# Side-chain changes in a minibinder against a DUF2795 protein

The surface covered by the binder spanned two helical stretches, a neighboring loop and the C-terminal tail of a DUF2795 domain-containing protein from Actinomycetes. It offered a mixture of charged and hydrophobic side chains.

Target sequence: MADDVTRTEIADHLAAVFANGAVSRSDLLIAAAGARPEVRQVLEQLPDRRYTELRQVWEDLPAIPIGL

Starting minibinder, 93 residues: SPYVNIDILYIKDGKPELLFLTTYDEEMKQYAPDVEVTPDNIKESLEKLAEKIQPFAVDFAKKLLKKKGLKAKTIIIKLEADGETVEKEVPLN

This is the structural model for those sequences.
């Protein structure tokens, strides 16, 4: 699928979001507000919990391909 | 299975910089299908894993560096699980 969401694409939107500590799912969605609708839809599937680093997003979305 | 952190770094002006991070999950296991990370031999497992994912890591790093407009001659594959760390420096040529 040419429109598949990848970890590389998600990471581009979330690069700076953890700079000031833990964030919520809402904070991640705000950080990705400029992303494609498909990226936002994937992030909406995240559980509502505390995120302290990007690696935890992959823990909660393990089926998202790496990209490239 | 132990939780494994996978970092890919590149060398910029003699210093390692983070390029990408992920975990050793089902998505990554396709690049190392015959490697199991077991609690009894974590260090040895990480060494095997680094070796097995190296072709993916090299190809992925070349593409990502190009996409970002960055240049590097060397990457570091860094694996961590349960307090054990393995780093493998790999030329991109």
């Amino acid at each position: 699928m040419a429109d598949d969401v990848t970890r590389t694409e998600i990471a581009d939107h979330l690069a700076a979001v953890f700079a000031n500590g833990a964030v919520s799912r809402s904070d991640l969605l705000i950080a990705a507000a400029g992303a494609r609708p498909e990226v936002r839809q994937v992030l909406e599937q995240l559980p509502d919990r505390r995120y302290t680093e990007l690696r935890q997003v992959w823990e909660d979305l393990p089926a998202i391909p790496i990209g490239l | 299975s132990p939780y494994v952190n996978i970092d890919i770094l590149y060398i910029k002006d003699g210093k390692p910089e983070l390029l990408f991070l992920t975990t050793y999950d089902e998505e990554m296991k396709q690049y190392a299908p015959d490697v199991e990370v077991t609690p009894d031999n974590i260090k040895e497992s990480l060494e095997k894993l680094a070796e097995k994912i190296q072709p993916f890591a090299v190809d992925f790093a070349k593409k990502l560096l190009k996409k970002k407009g960055l240049k590097a001659k060397t990457i570091i594959i860094k694996l961590e699980a349960d307090g054990e760390t393995v780093e493998k420096e790999v030329p991109l040529n």

Every structure and outcome here was predicted computationally, and none has been tested experimentally.

The binder met this surface with two strands, adjoining loops and a helix. Its strands lay against target Arg55 and Arg7, while its helix reached target Asp12 and the tail residues Ile66 and Leu68. Each mutant was made from, and compared with, the working design, meaning the best design up to that point.

## Phe56 to Leu

In the binder's helix, Phe56 rested against target Ile66. Changing it to leucine lowered predicted affinity. Leu56 made no lasting contact with the target, which suggests that the smaller side chain could not reach the tail.

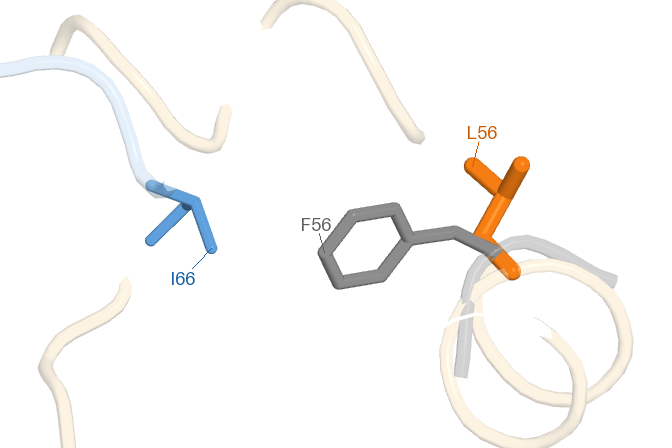
Phe56 to Leu beside target Ile66, with the old side chain in gray, the new one in orange and target residues in blue. Here and below, any dashes link polar atoms that lie close in one sampled model; the description keeps to bonds found in a majority of the models.

## Asp7 to Trp

Binder Asp7, on the first strand, formed a salt bridge with target Arg55. Tryptophan here gave a far poorer predicted binder. The mutant could not be placed reliably on the target, so its contacts are unknown, but losing the negative charge beside the arginine is a plausible cause.

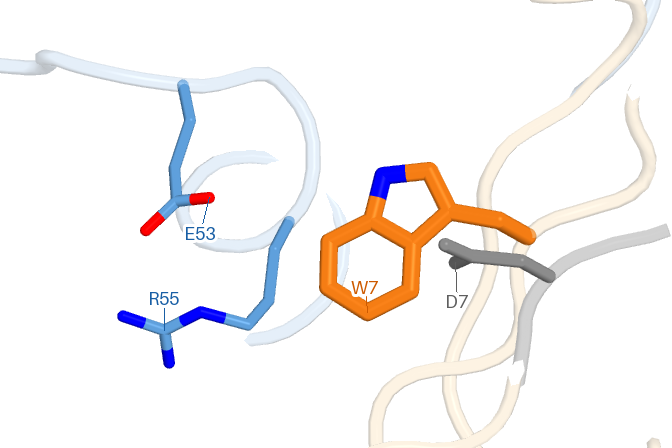
Asp7 to Trp, with target Glu53 and Arg55.

## Leu21 to Met

On the binder's second strand, Leu21 touched target Leu54 and Arg55 and made a backbone hydrogen bond to Trp58. Methionine was predicted to boost binding, and it entered the working design. Met21 kept those contacts and also reached target Glu53, probably because its longer, unbranched chain could follow the surface further.

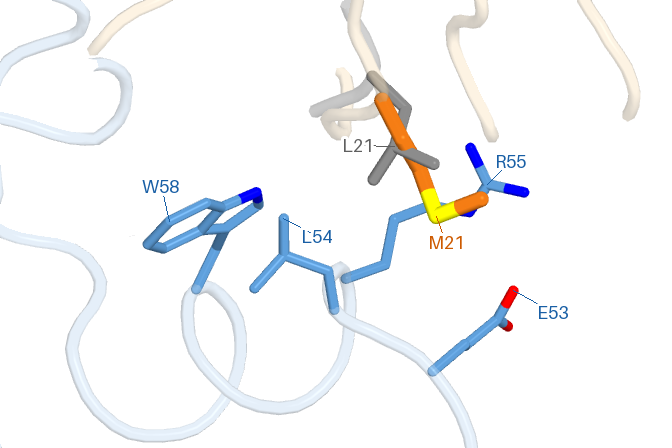
Leu21 to Met among target Glu53, Leu54, Arg55 and Trp58.

## Phe60 to Val

The ring of Phe60, in the binder's helix, lay against target Ile66 and Leu68. Replacing it with valine brought a predicted loss. Val60 touched target Thr8 and Leu68 but not Ile66, and binder Lys63 lost its hold on Leu68. A short side chain seemed to support the tail less well.

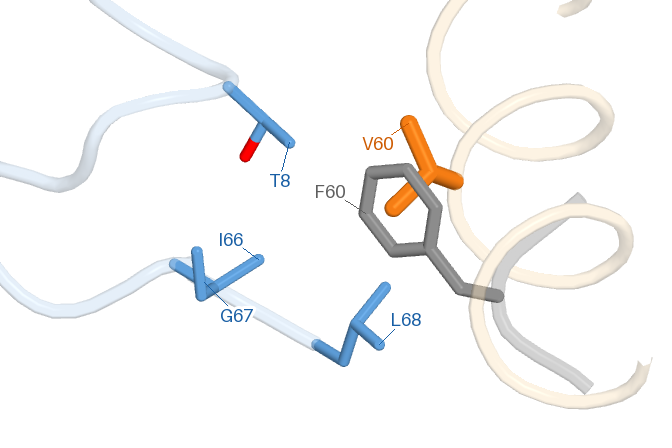
Phe60 to Val, with target Thr8, Ile66, Gly67 and Leu68.

## Glu27 to Leu

From a binder loop, Glu27 contacted target Arg7, Ile64 and Pro65. Predicted affinity was lower with leucine, which kept Pro65 and picked up target Ala63 but left Arg7 and Ile64. An acidic side chain may suit the arginine's surroundings better than a purely hydrophobic one.

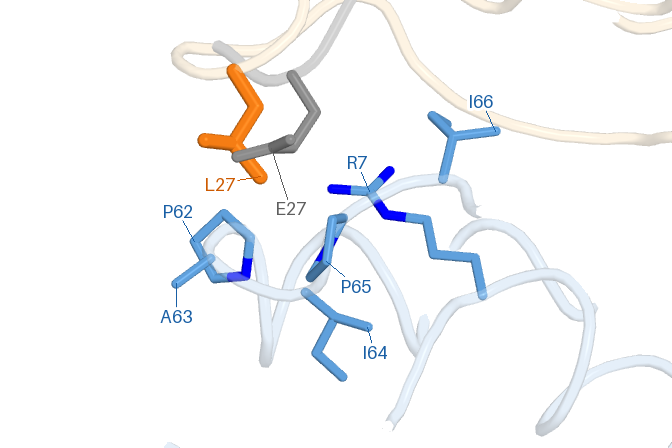
Glu27 to Leu near target Arg7 and the stretch from Pro62 to Ile66.

## Asp7 to Asn

This change swapped binder Asp7, the salt-bridge partner of target Arg55, for a neutral residue of similar size. It was predicted to diminish binding sharply. Asn7 had no persistent target contact, and the backbone hydrogen bond from binder Ile6 to Arg55 also disappeared. Since both asparagine and tryptophan fared badly, charge was probably what mattered here.

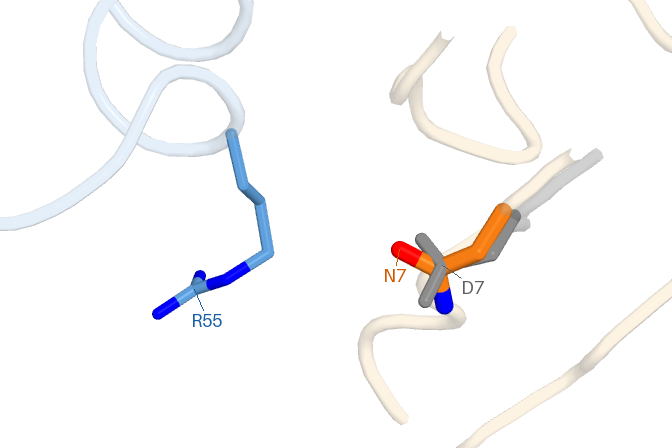
Asp7 to Asn beside target Arg55.

## Met21 to Ala

Binder Met21 lay across target Glu53, Leu54 and Arg55. Trimming it to alanine caused a large predicted loss. The backbone bond to target Trp58 survived, as did contact with Arg55, but Glu53 and Leu54 were out of reach. Much of this position's value therefore seemed to come from its side chain.

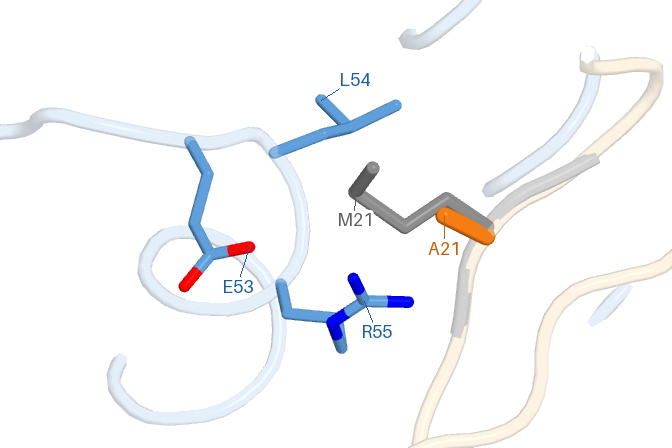
Met21 to Ala, with target Glu53, Leu54 and Arg55.

## Asn5 to Trp

Asn5, on the binder's first strand, leaned on target Arg55 and hydrogen-bonded to it. The tryptophan mutant was a poorer predicted binder. Trp5 touched target Glu53 and Arg55 and formed a hydrogen bond with Glu59, but the bond to Arg55 was gone, along with the backbone bond from binder Ile6. The new contacts apparently did not make up for the disturbance around the arginine.

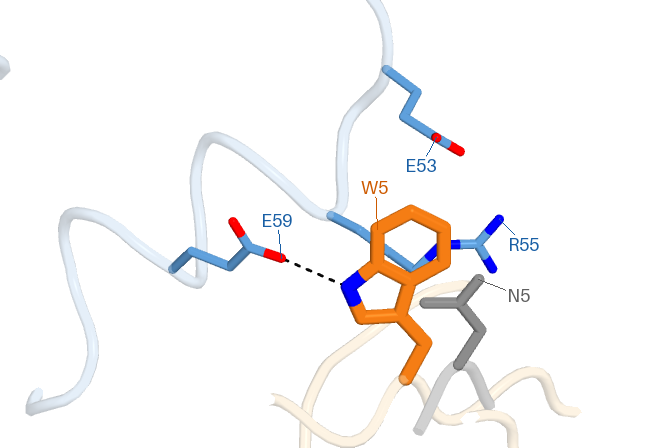
Asn5 to Trp among target Glu53, Arg55 and Glu59.

## Thr22 to Asn

Binder Thr22, on the second strand, hydrogen-bonded to target Arg7 and, through the backbone, to Arg55. With asparagine, predicted affinity was higher, and the change joined Met21 in the working design. Asn22 made the same bonds, while binder Thr23 lost touch with Arg55. These contacts do not explain the gain.

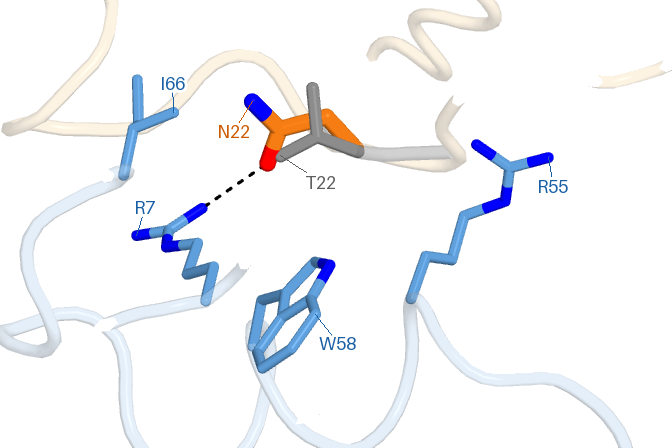
Thr22 to Asn, with target Arg7, Arg55, Trp58 and Ile66.

## Phe60 to Ile

In the updated working design, binder Phe60 touched target Thr8, Ile66 and Leu68. Isoleucine left predicted affinity far lower. Ile60 missed Ile66, and although some contacts formed elsewhere, binder Phe20 parted from target Arg7, Leu64 from target Leu68, and Lys68 from target Asp12. A branched chain in place of the flat ring may have unsettled the wider interface.

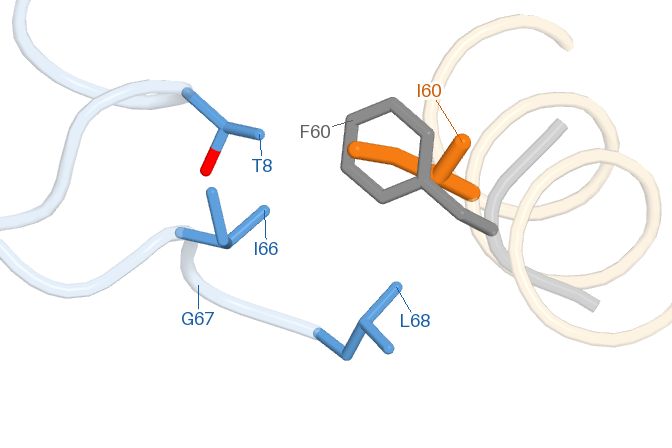
Phe60 to Ile near target Thr8, Ile66, Gly67 and Leu68.

## Lys68 to Gly

Lys68, in the binder's helix, formed a salt bridge with target Asp12. The change to glycine was predicted to diminish binding. Gly68 no longer engaged the target, so the missing charge pair is the simplest explanation, though glycine also tends to destabilize helices.

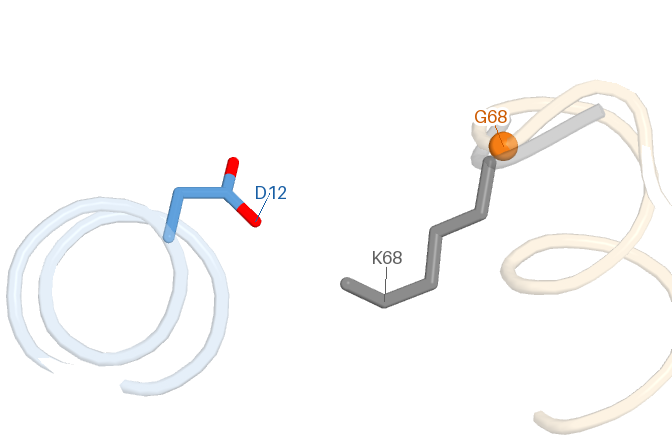
Lys68 to Gly beside target Asp12.

## Asn5 to Glu

By this stage, binder Asn5 touched target Arg55 without a hydrogen bond. Glutamate produced a predicted gain and was carried forward with Met21 and Asn22. Glu5 stayed against Arg55 and added a salt bridge to it, alongside the one from binder Asp7. That attraction presumably outweighed any repulsion from nearby target Glu53.

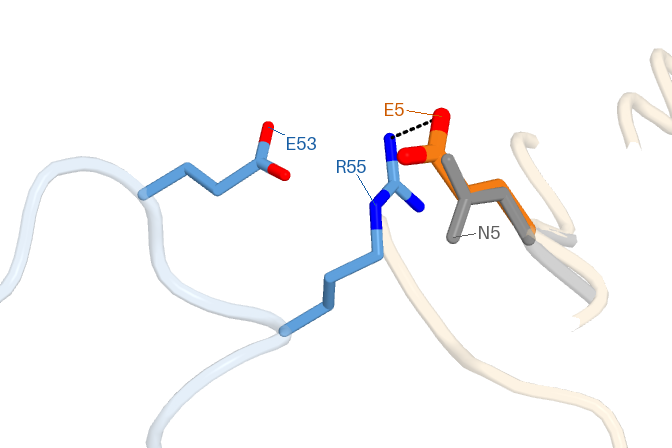
Asn5 to Glu, with target Glu53 and Arg55.

## Pro2 to Ile

Pro2 sat in the binder's N-terminal loop, without consistent target contact. Isoleucine there made a poorer predicted binder. Ile2 did not engage the target either; elsewhere, binder Tyr3 gained a hydrogen bond to target Glu59, and binder Glu27 left target Ile64. These shifts offer no clear reason for the result.

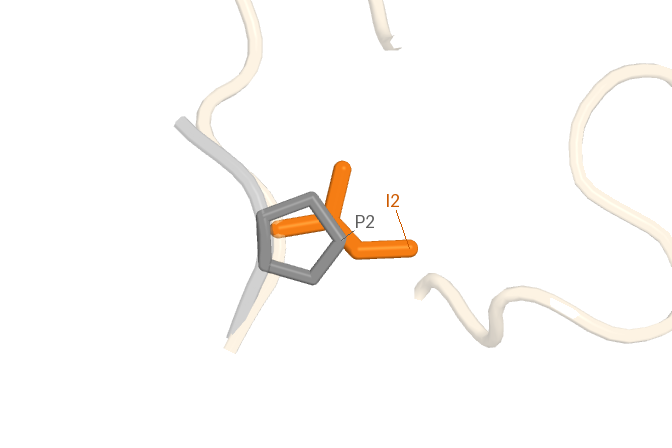
Pro2 to Ile, with no target residue near enough to be drawn.

## Ile53 to Leu

Ile53, in the binder's helix, had no regular partner on the target. Predicted affinity was essentially unchanged with leucine, and the working design kept isoleucine. Leu53 also stayed off the interface, and despite some shifted contacts elsewhere, this conservative swap seemed to be tolerated.

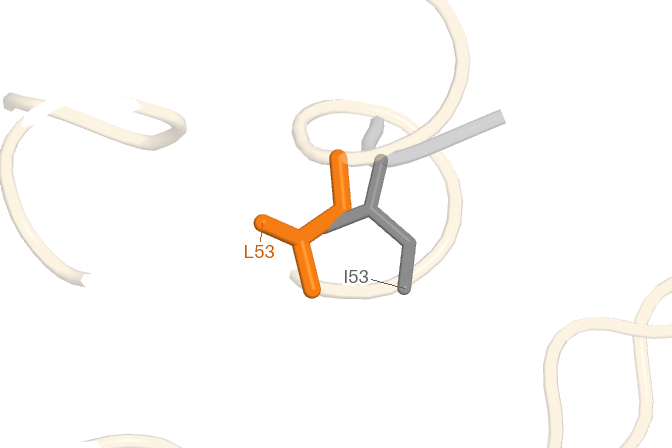
Ile53 to Leu, with no target residue within drawing range.

## Phe60 to Met

Here a flexible methionine replaced the binder ring that touched target Thr8, Ile66 and Leu68. The result was a predicted loss. Met60 retained only Leu68, and binder Lys63 again let go of that residue. Valine, isoleucine and methionine all missed Ile66, suggesting that the ring's shape mattered beyond its hydrophobicity.

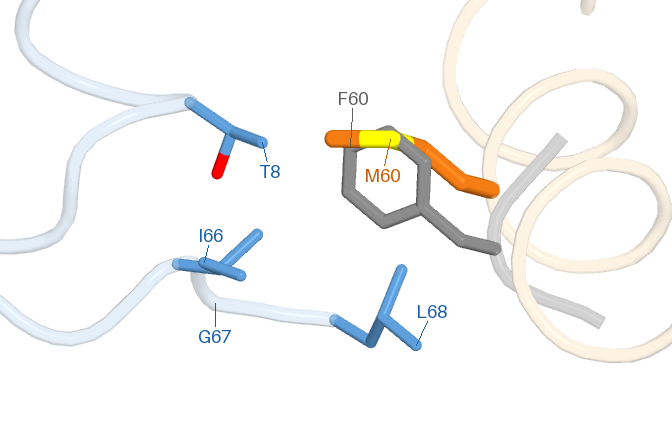
Phe60 to Met among target Thr8, Ile66, Gly67 and Leu68.

## Met21 to Trp

Binder Met21, which covered target Glu53, Leu54 and Arg55, was enlarged to tryptophan. Predicted affinity fell steeply. Trp21 kept all of methionine's contacts and added target Phe18, but the backbone bond from binder Ile6 to Arg55 was lost. The rigid ring may have wedged the strands away from the target, a reminder that touching more residues need not mean fitting better.

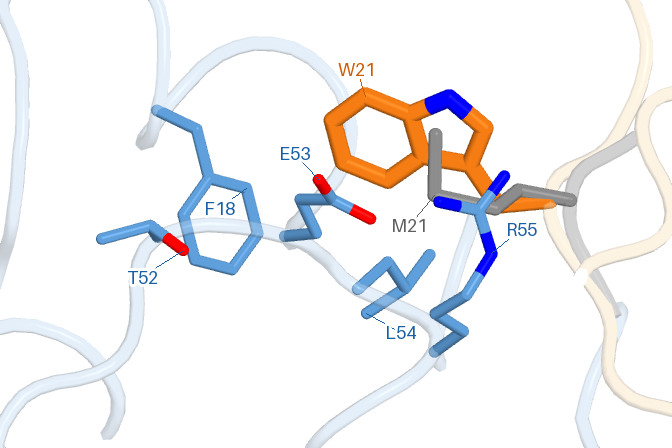
Met21 to Trp, with target Phe18 and the stretch from Thr52 to Arg55.

## Glu5 to Ser

Binder Glu5 paired with target Arg55 while lying near the like charge of Glu53. Serine was predicted to diminish binding. Ser5 still touched Arg55, but both the salt bridge and the unfavorable pairing were gone, supporting the idea that the attraction was worth more than the repulsion cost.

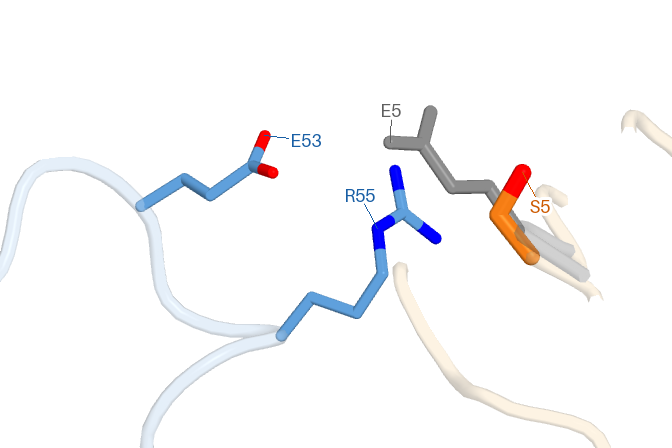
Glu5 to Ser beside target Glu53 and Arg55.

## Asn22 to Gly

Binder Asn22 made a hydrogen bond to target Arg7 and a backbone bond to Arg55. The glycine mutant had lower predicted affinity. Only the backbone bond remained, while binder Tyr3, Phe20 and Met28 lost contact with target Arg55, Arg7 and Ile66, respectively. A polar side chain here probably helped both to hold Arg7 and to steady the strand.

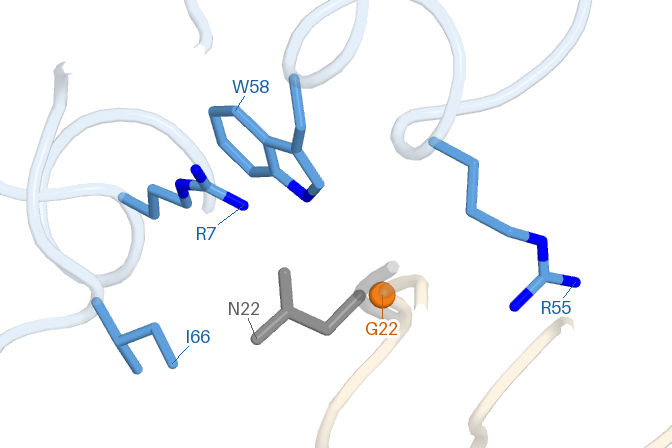
Asn22 to Gly among target Arg7, Arg55, Trp58 and Ile66.

## The final design

The best design combined Leu21 to Met, Thr22 to Asn and Asn5 to Glu. It was a far better predicted binder than the starting design, and its interface was modelled with confidence.

Final sequence: SPYVEIDILYIKDGKPELLFMNTYDEEMKQYAPDVEVTPDNIKESLEKLAEKIQPFAVDFAKKLLKKKGLKAKTIIIKLEADGETVEKEVPLN

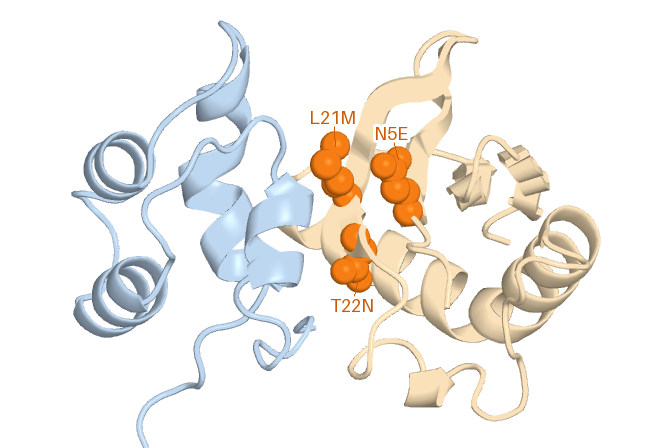
The whole final complex, with the target in pale blue, the binder in pale orange and the side chains that differ from the start as orange spheres.

## What this target wants from a binder

The predictions favored a binder that surrounded target Arg55, with acidic side chains at binder positions 5 and 7 and backbone hydrogen bonds from positions 6 and 22. Beside target Glu53 and Leu54, binder position 21 did best with the long, flexible chain of methionine. Near target Arg7, the preferred binder residues were polar Asn22 and acidic Glu27.

Along the target's tail, the predictions favored aromatic rings: binder Phe56 against Ile66, and Phe60 against both Ile66 and Leu68. They also favored a positive charge at binder position 68, opposite target Asp12.

The changes most to be avoided, given their large predicted losses, were removing the charge of binder Asp7, making position 21 very small or very bulky, and putting isoleucine at position 60. The other non-aromatic replacements for the two helix phenylalanines were also disfavored, as were tryptophan or serine at position 5, glycine at positions 22 and 68, and isoleucine in place of Pro2.